The starting design was a 116-residue nanobody that sat across a helix and a neighbouring strand of its target, a tautomerase/MIF protein from Pezizomycotina.

Target sequence: METNCAVCSPLPTAFEKARTATVFTRLETRHSHQELKAAFDATPDVSQTFCLSVNNVILVFSASSDDHTALTGKVLQMLQDRSMRADIRRCVFNAAKSSDAGVRLDQIGDHKVYLVINEGVPGH

Starting nanobody: QLQLVESGGGLVQAGGSMRLSCAASGSIKGMILGWHRQAPGKQRELVAAILGGVTLYDDSVKGRFTISRDNTKNTVYLQMNSLKVEDTAVYYCARQHGSSGGYNYWGQGTQVTVSS

A model of the two together, with the target as the first chain:
Amino acid sequence: METNCAVCSPLPTAFEKARTATVFTRLETRHSHQELKAAFDATPDVSQTFCLSVNNVILVFSASSDDHTALTGKVLQMLQDRSMRADIRRCVFNAAKSSDAGVRLDQIGDHKVYLVINEGVPGH
Amino acid sequence: QLQLVESGGGLVQAGGSMRLSCAASGSIKGMILGWHRQAPGKQRELVAAILGGVTLYDDSVKGRFTISRDNTKNTVYLQMNSLKVEDTAVYYCARQHGSSGGYNYWGQGTQVTVSS
């Protein structure tokens, strides 16, 4: 099941930060959305302020490239601490747009509904 | 513009070891760096990456290859152990980018040939 919210008020901070971010990284895993959510719930330092998950994918985002590597490292460390792994060949690092990382971010209506859609990356 | 130059390849017997080096023309601090390889007739593939003290490996090399870096020398290394004939390839060091490009300027790489 894709991560959707039919009615969200106020909008999640992570979604608003993702919409204004300039650097994106796709970490594709072999773990379900439920497993990833459990990992995030257990790791408050890796919060929804700089990443979102959809299906088996984690999108890491930031306002600048200077912080981005460190934020990506925190997410990868969270996965490794729980014996989880990203599939290196299916990851996309340091993309300029979320769509280049295969994730679409939509907001519908008077900003009450948001969608995070894993579209995949061509050639993956 | 950052330049990356690979060295350290050569001929080695299967089961052997080899260390590749990637010398950068400037600071690599804060960058995601990776080793790719390209065997004849195959596409270039990322096999190892290092970022923020965390390392990632393709399943085909995990446990045998170790990526590391020395920020004081602006150099990235790939320690390759238990080498197999299928590891034969030209190895390239590159800064990782998304699908929008970045390093279209692959260097000459360094040839690794593993003989049985």

CDR2 laid Leu51, Val54 and Leu56 around the target helix's Leu76, while CDR3 met the strand at target Phe93. The binder's Glu45 and Asp58 formed salt bridges with target Arg89, and its Asp59 with target Arg85. Numbering is sequential along each chain, not an antibody scheme.

All structures and binding effects here are model predictions, so experiments might disagree. Each design was built on and compared with the best so far, called the reference.

## Design 1: Leu56Phe

Put simply, Leu56Phe was predicted to make the binder stick far less tightly. In CDR2, Leu56 had nestled among target Leu76, Ile88 and Phe93, whereas the phenylalanine version could not be placed reliably. A rigid ring may have been too bulky for that space.

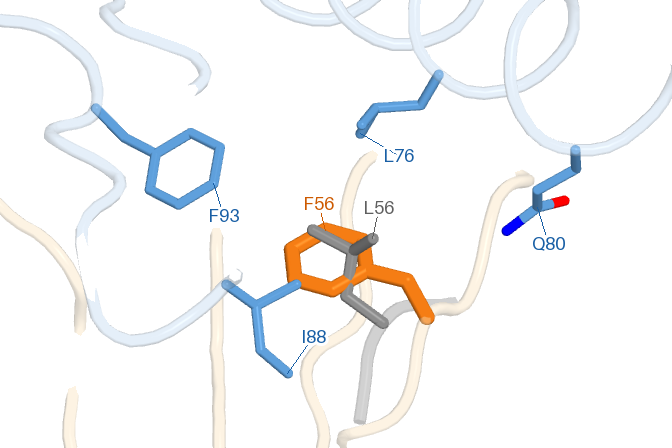
Leu56Phe is shown with the old side chain gray, the new one orange, and target Leu76, Gln80, Ile88 and Phe93 blue. Each close-up shows one of several predicted models, with close polar atoms joined by dashes; the description keeps to bonds found in a majority of the models.

## Design 2: Val54Leu

Per the model, binding after Val54Leu moved downward from the reference. Both CDR2 side chains rested on target Gly73 and Leu76. Binder Leu51 gained contact with target Thr69, but the backbones of Gly30 and Thr55 lost their hydrogen bonds to target Thr69 and Gln80, respectively. The longer side chain probably shifted how the binder sat.

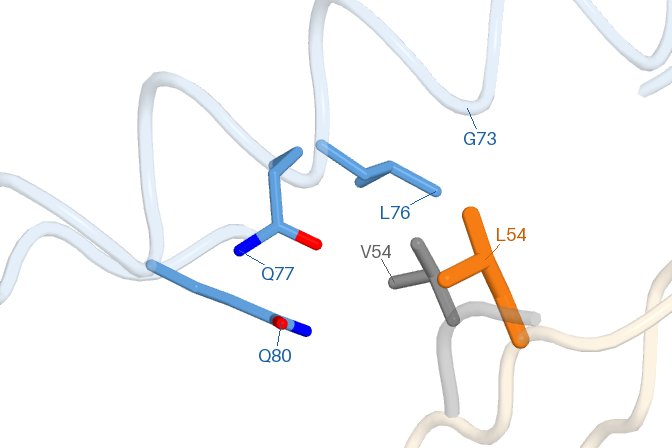
Val54Leu is shown beside target Gly73, Leu76, Gln77 and Gln80.

## Design 3: Leu56Phe, Gly98Glu, Ser99Trp

Following Leu56Phe, Gly98Glu and Ser99Trp, the modelled complex was far less stable. In CDR3, Gly98 had paired its backbone with target Phe93, and Ser99 had grazed target Asp100. No dependable arrangement emerged afterwards. Leu56Phe had done similar damage alone, so the CDR3 replacements could not be judged.

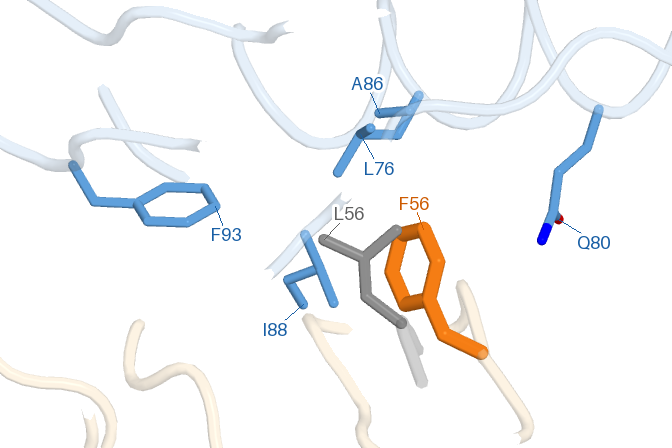
Leu56Phe appears among target Leu76, Gln80, Ala86, Ile88 and Phe93.

## Design 4: Ala49Ser

The Ala49Ser variant's predicted affinity was much lower than the reference's. Ala49, in CDR2, had only brushed target Ile88, yet serine left the binding geometry uncertain. So faint a contact hardly explains the loss, though a hydroxyl may be unwelcome in nonpolar surroundings.

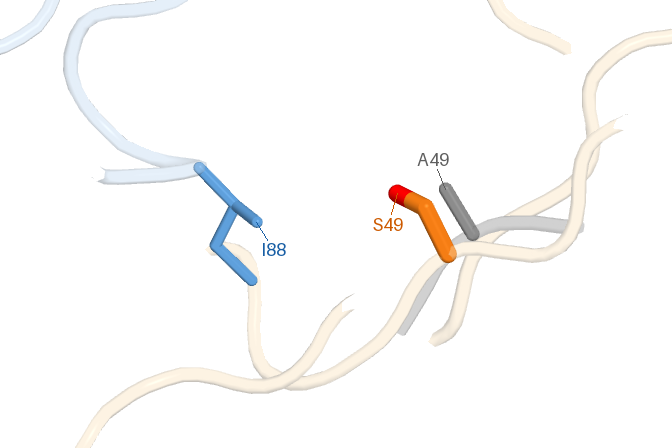
Ala49Ser is drawn next to target Ile88.

## Design 5: Val54Met, Thr55Gln, Gly98Leu

Against the reference, Val54Met with Thr55Gln and Gly98Leu lost heavily on predicted binding. Met54 kept target Leu76 but traded Gly73 for Gln77 and Gln80, and position 55 lost its backbone bond to Gln80. Leu98 reached target Ala95 but gave up the backbone pairing with Phe93. The new packing apparently could not repay the lost hydrogen bonds, although no single replacement could be blamed.

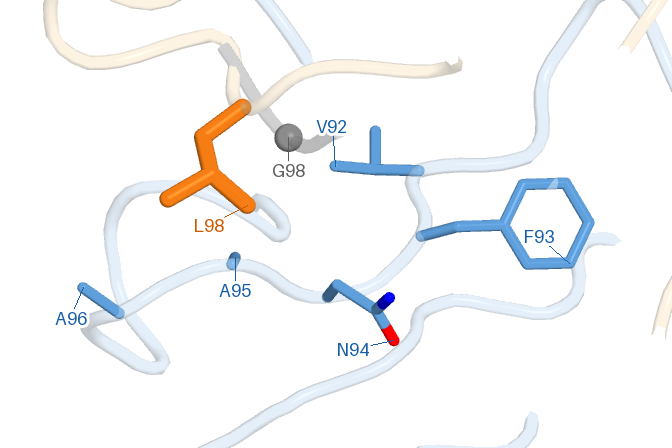
Gly98Leu is shown along target Val92 through Ala96.

## Design 6: Leu51Phe

In short, Leu51Phe was expected to loosen the binder's hold greatly. Leu51, in CDR2, had lain against target Thr72 and Leu76, and with phenylalanine no convincing complex formed. As at position 56, an aromatic ring probably fitted poorly where leucine had matched the surface.

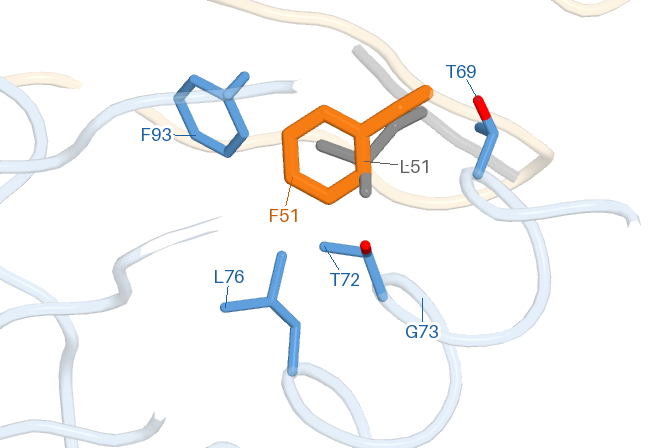
Leu51Phe appears with target Thr69, Thr72, Gly73, Leu76 and Phe93.

## Design 7: Gly30Tyr

According to the model, binding after Gly30Tyr fell sharply below the reference. This CDR1 position kept its backbone hydrogen bond to target Thr69, but the ring added no packing, and binder Thr55 lost its bond to target Gln80. The contacts did not fully account for so large a drop.

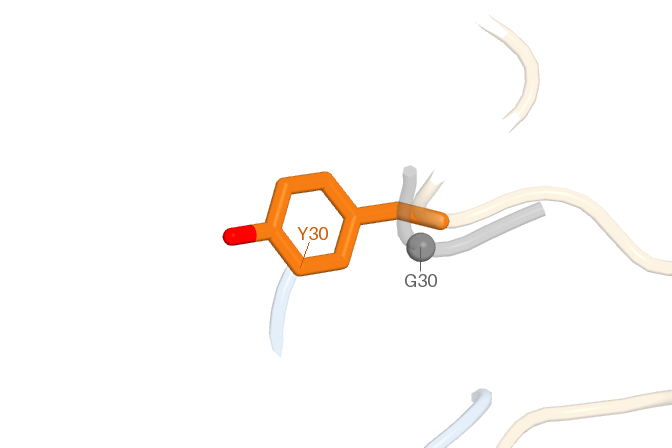
Gly30Tyr is shown with no target residue close enough to draw.

## Design 8: Leu51Gln

Following Leu51Gln, the computed complex was much less stable. Gln51 bonded to the backbone of target Thr69 and touched Thr69 and Thr72, but abandoned Leu76. Binder Leu46 gained a backbone bond to target Arg89, while Val54, Thr55 and Leu56 lost their respective contacts with target Gly73, Gln80 and Phe93. A polar group here seemed to unsettle CDR2 despite making a hydrogen bond of its own.

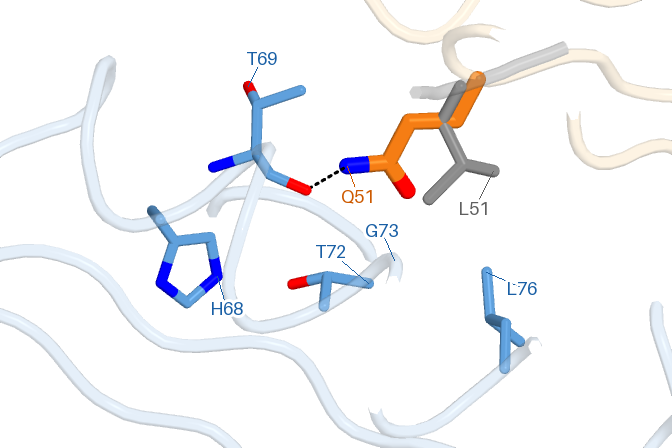
Leu51Gln is drawn with target His68, Thr69, Thr72, Gly73 and Leu76.

## Design 9: Gly98Ala

The Gly98Ala variant's modelled affinity came out higher than the reference's. Ala98 preserved the backbone pairing with target Phe93 and added contact with Ala95, while binder His97 settled against target Asn94. A methyl group was apparently small enough to add packing without disturbing the pairing, and may also have steadied the loop. This design became the reference.

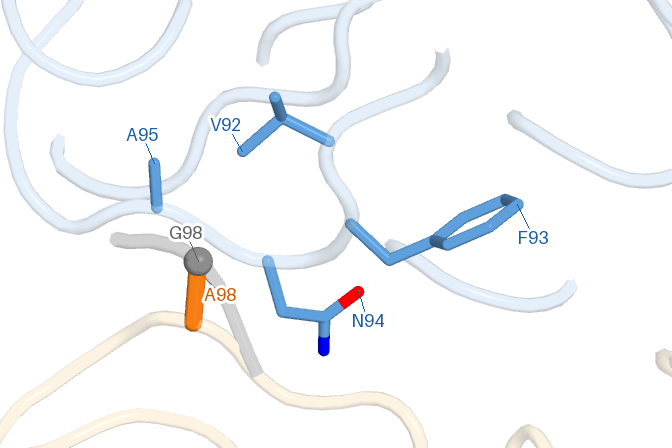
Gly98Ala is shown beside target Val92, Phe93, Asn94 and Ala95.

## Design 10: Ala49Tyr, Tyr57Thr, Ser99Arg

Against the new reference, Ala49Tyr with Tyr57Thr and Ser99Arg was predicted to lose badly on binding. Ala49 and Tyr57 had lightly touched target Ile88, and in this reference Ser99 hydrogen-bonded to the backbone of target Asn94. The variant had no trustworthy placement. Crowding at 49 or disruption at 99 was plausible, but neither was isolated.

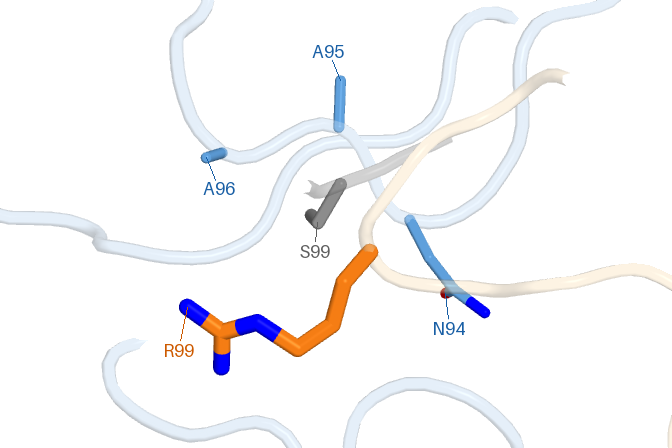
Ser99Arg appears near target Asn94, Ala95 and Ala96.

## Design 11: Ala49Ser, Ala98Leu, Tyr103Met

Simply put, Ala49Ser, Ala98Leu and Tyr103Met made the binder stick far less tightly in the model. Ala98 had engaged target Phe93 and Ala95, whereas CDR3's Tyr103 had no lasting contact. The variant could not be positioned with confidence. Ala49Ser had been similarly harmful alone and might have sufficed here.

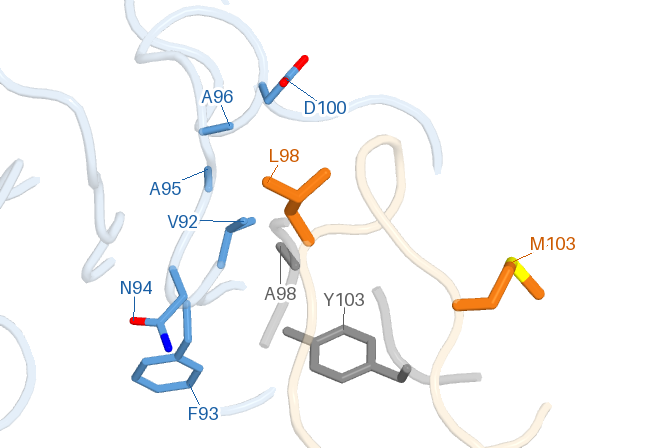
Ala98Leu and Tyr103Met are shown with target Val92 through Ala96 and Asp100.

## Design 12: Asp58Tyr, Gln96Val, Ser99Leu

Per the model, binding after Asp58Tyr, Gln96Val and Ser99Leu went down. Tyr58 removed a like-charge encounter with target Asp87 but reduced the Arg89 salt bridge to a hydrogen bond. Val96 still touched target Phe93, while Leu99 lost the bonds to target Asn94. New hydrogen bonds from binder Leu46 to target Arg89 and binder Ser100 to target Asp100 apparently fell short of compensating.

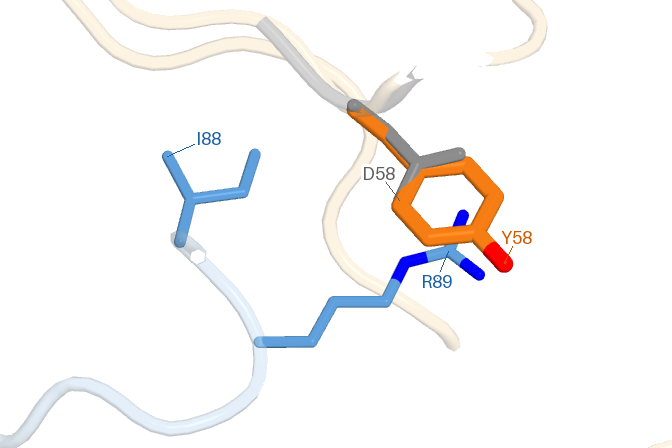
Asp58Tyr is drawn beside target Ile88 and Arg89.

## Design 13: Val54Ile, Asp58Ser, Ser99Tyr

With Val54Ile, Asp58Ser and Ser99Tyr, the complex was predicted to be far less stable. Val54 had covered target Gly73, Leu76 and Gln77, Asp58 had paired with target Arg89, and Ser99 with target Asn94. No reliable structure resulted, perhaps because helix packing, charge pairing and strand bonding were all altered at once.

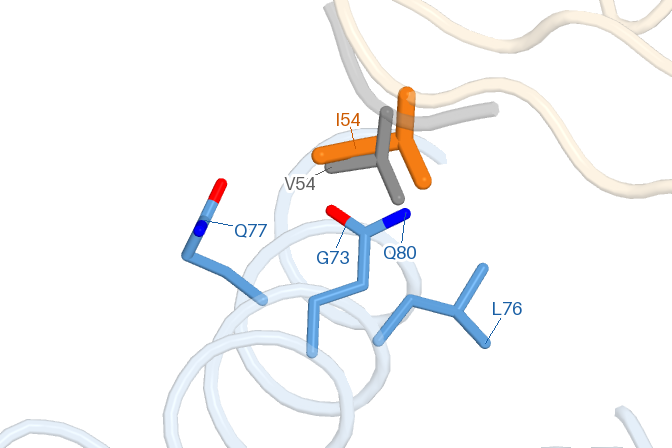
Val54Ile appears against target Gly73, Leu76, Gln77 and Gln80.

## Design 14: Ser99Ala

The Ser99Ala variant's computed affinity was far below the reference's. Ala99 kept none of serine's bonds to target Asn94, not even the one between backbones, and binder His97 also slipped off Asn94. Since only a hydroxyl had been removed, that group probably helped hold CDR3 against the strand.

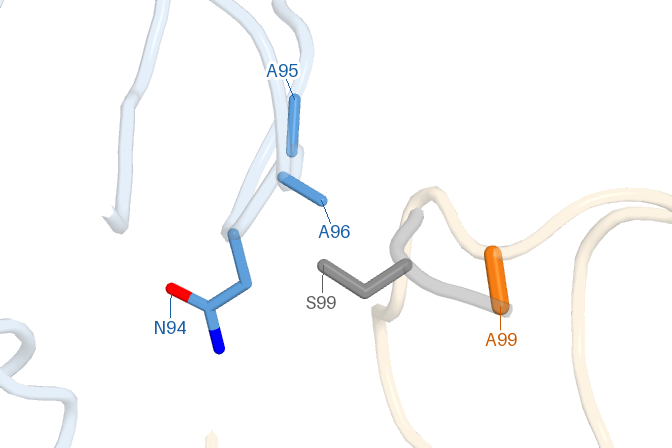
Ser99Ala is shown near target Asn94, Ala95 and Ala96.

## Design 15: Met31Leu

Against the reference, Met31Leu roughly tied on predicted binding. Neither side chain at this CDR1 position consistently reached the target, which likely explains why exchanging similar hydrophobic residues mattered little. The replacement was not carried forward.

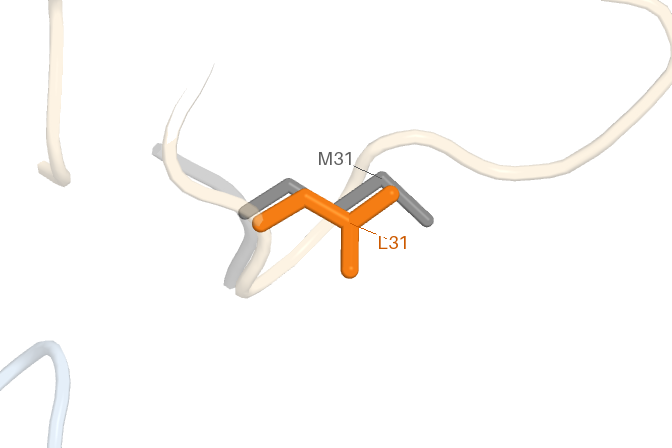
Met31Leu is shown with no target residue near enough to include.

## Design 16: Gly52Ala, Gln96Leu, His97Asp

In plain terms, Gly52Ala, Gln96Leu and His97Asp were predicted to make the binder stick more tightly. In CDR2, Ala52 pressed on target Thr69, which glycine had only skimmed. Leu96 offered target Phe93 a more hydrophobic partner, while Asp97 largely withdrew from target Asn94. Binder Gly30 lost its bond to target Thr69, and Leu56 its contact with target Phe93.

Better nonpolar packing may have outweighed those losses, though no one replacement could take the credit. All three joined Gly98Ala in the new reference.

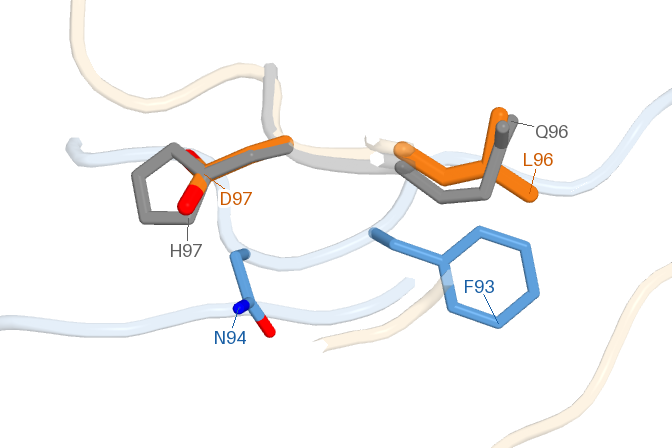
Gln96Leu and His97Asp are drawn with target Phe93 and Asn94.

## Design 17: Gly30Asn

In the model, binding after Gly30Asn moved neither up nor down appreciably. Gly30 had been only marginally in touch with target Thr69, and Asn30 restored the backbone hydrogen bond. That bond seemed to bring little net benefit, and the reference kept glycine.

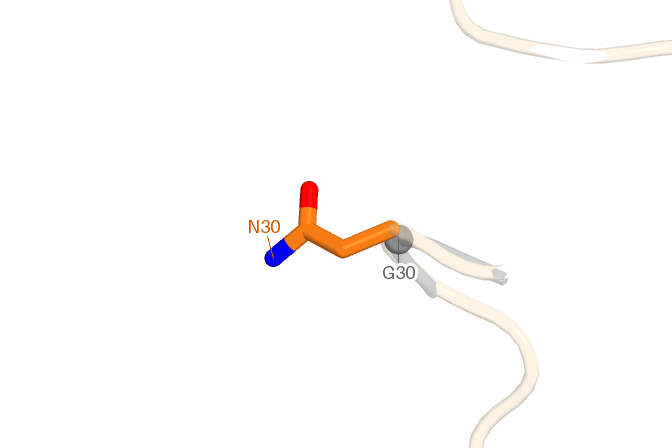
Gly30Asn is shown without target residues, as none lies close enough.

## Design 18: Leu96Gly

Following Leu96Gly, the modelled complex was less stable. Without its side chain, binder position 96 scarcely reached target Phe93. Asp97 gained contact with target Asn94, but Ala98 left target Ala95 and Ser99 lost its backbone pairing with Asn94. A side chain at 96 probably both covered the ring and braced the loop, and leucine was retained.

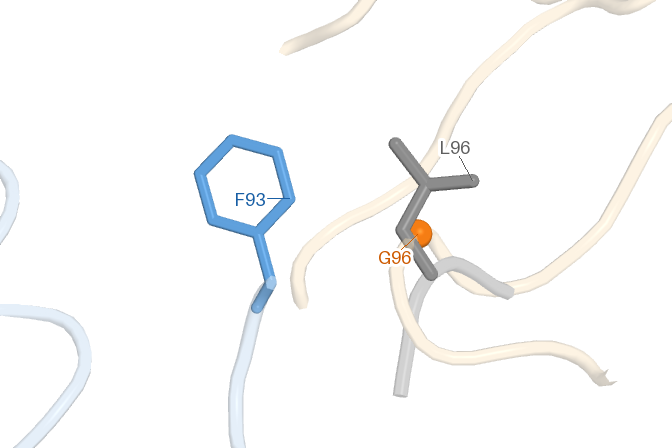
Leu96Gly appears beside target Phe93.

## The resulting binder and what the target favors

The best overall was design 16, carrying Gly52Ala, Gln96Leu, His97Asp and Gly98Ala. Its predicted binding was far better than the starting design's, and its interface was modelled with confidence.

Final nanobody: QLQLVESGGGLVQAGGSMRLSCAASGSIKGMILGWHRQAPGKQRELVAAILAGVTLYDDSVKGRFTISRDNTKNTVYLQMNSLKVEDTAVYYCARLDASSGGYNYWGQGTQVTVSS

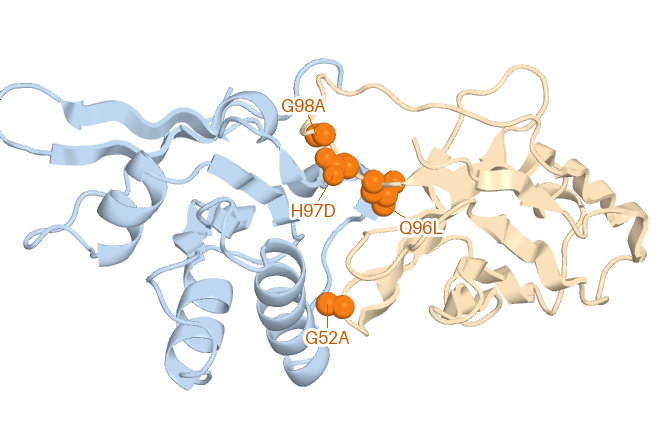
The whole final complex is shown with the target pale blue, the binder pale orange, and side chains that differ from the start as orange spheres.

Around target Leu76, the predictions favored closely fitting aliphatic side chains: the binder's Leu51, Val54 and Leu56, with Ala49 near target Ile88. Ala52 against target Thr69 belonged to a favorable combination.

Along the target strand from Phe93 to Ala95, they favored a packing side chain such as leucine at binder position 96, a small alanine at 98 that preserved backbone pairing, and serine's hydroxyl at 99. The binder's acidic Glu45, Asp58 and Asp59 complemented target Arg89, Arg85 and Arg30, although none was tested alone.

The predictions argued against phenylalanine at binder positions 51 or 56, polar replacements at 49 or 51, extra bulk at 54, tyrosine at 30, and trimming 96 or 99. Overall, they favored modest additions of nonpolar contact that left the hydrogen bonds to target Gln80, Phe93 and Asn94 intact.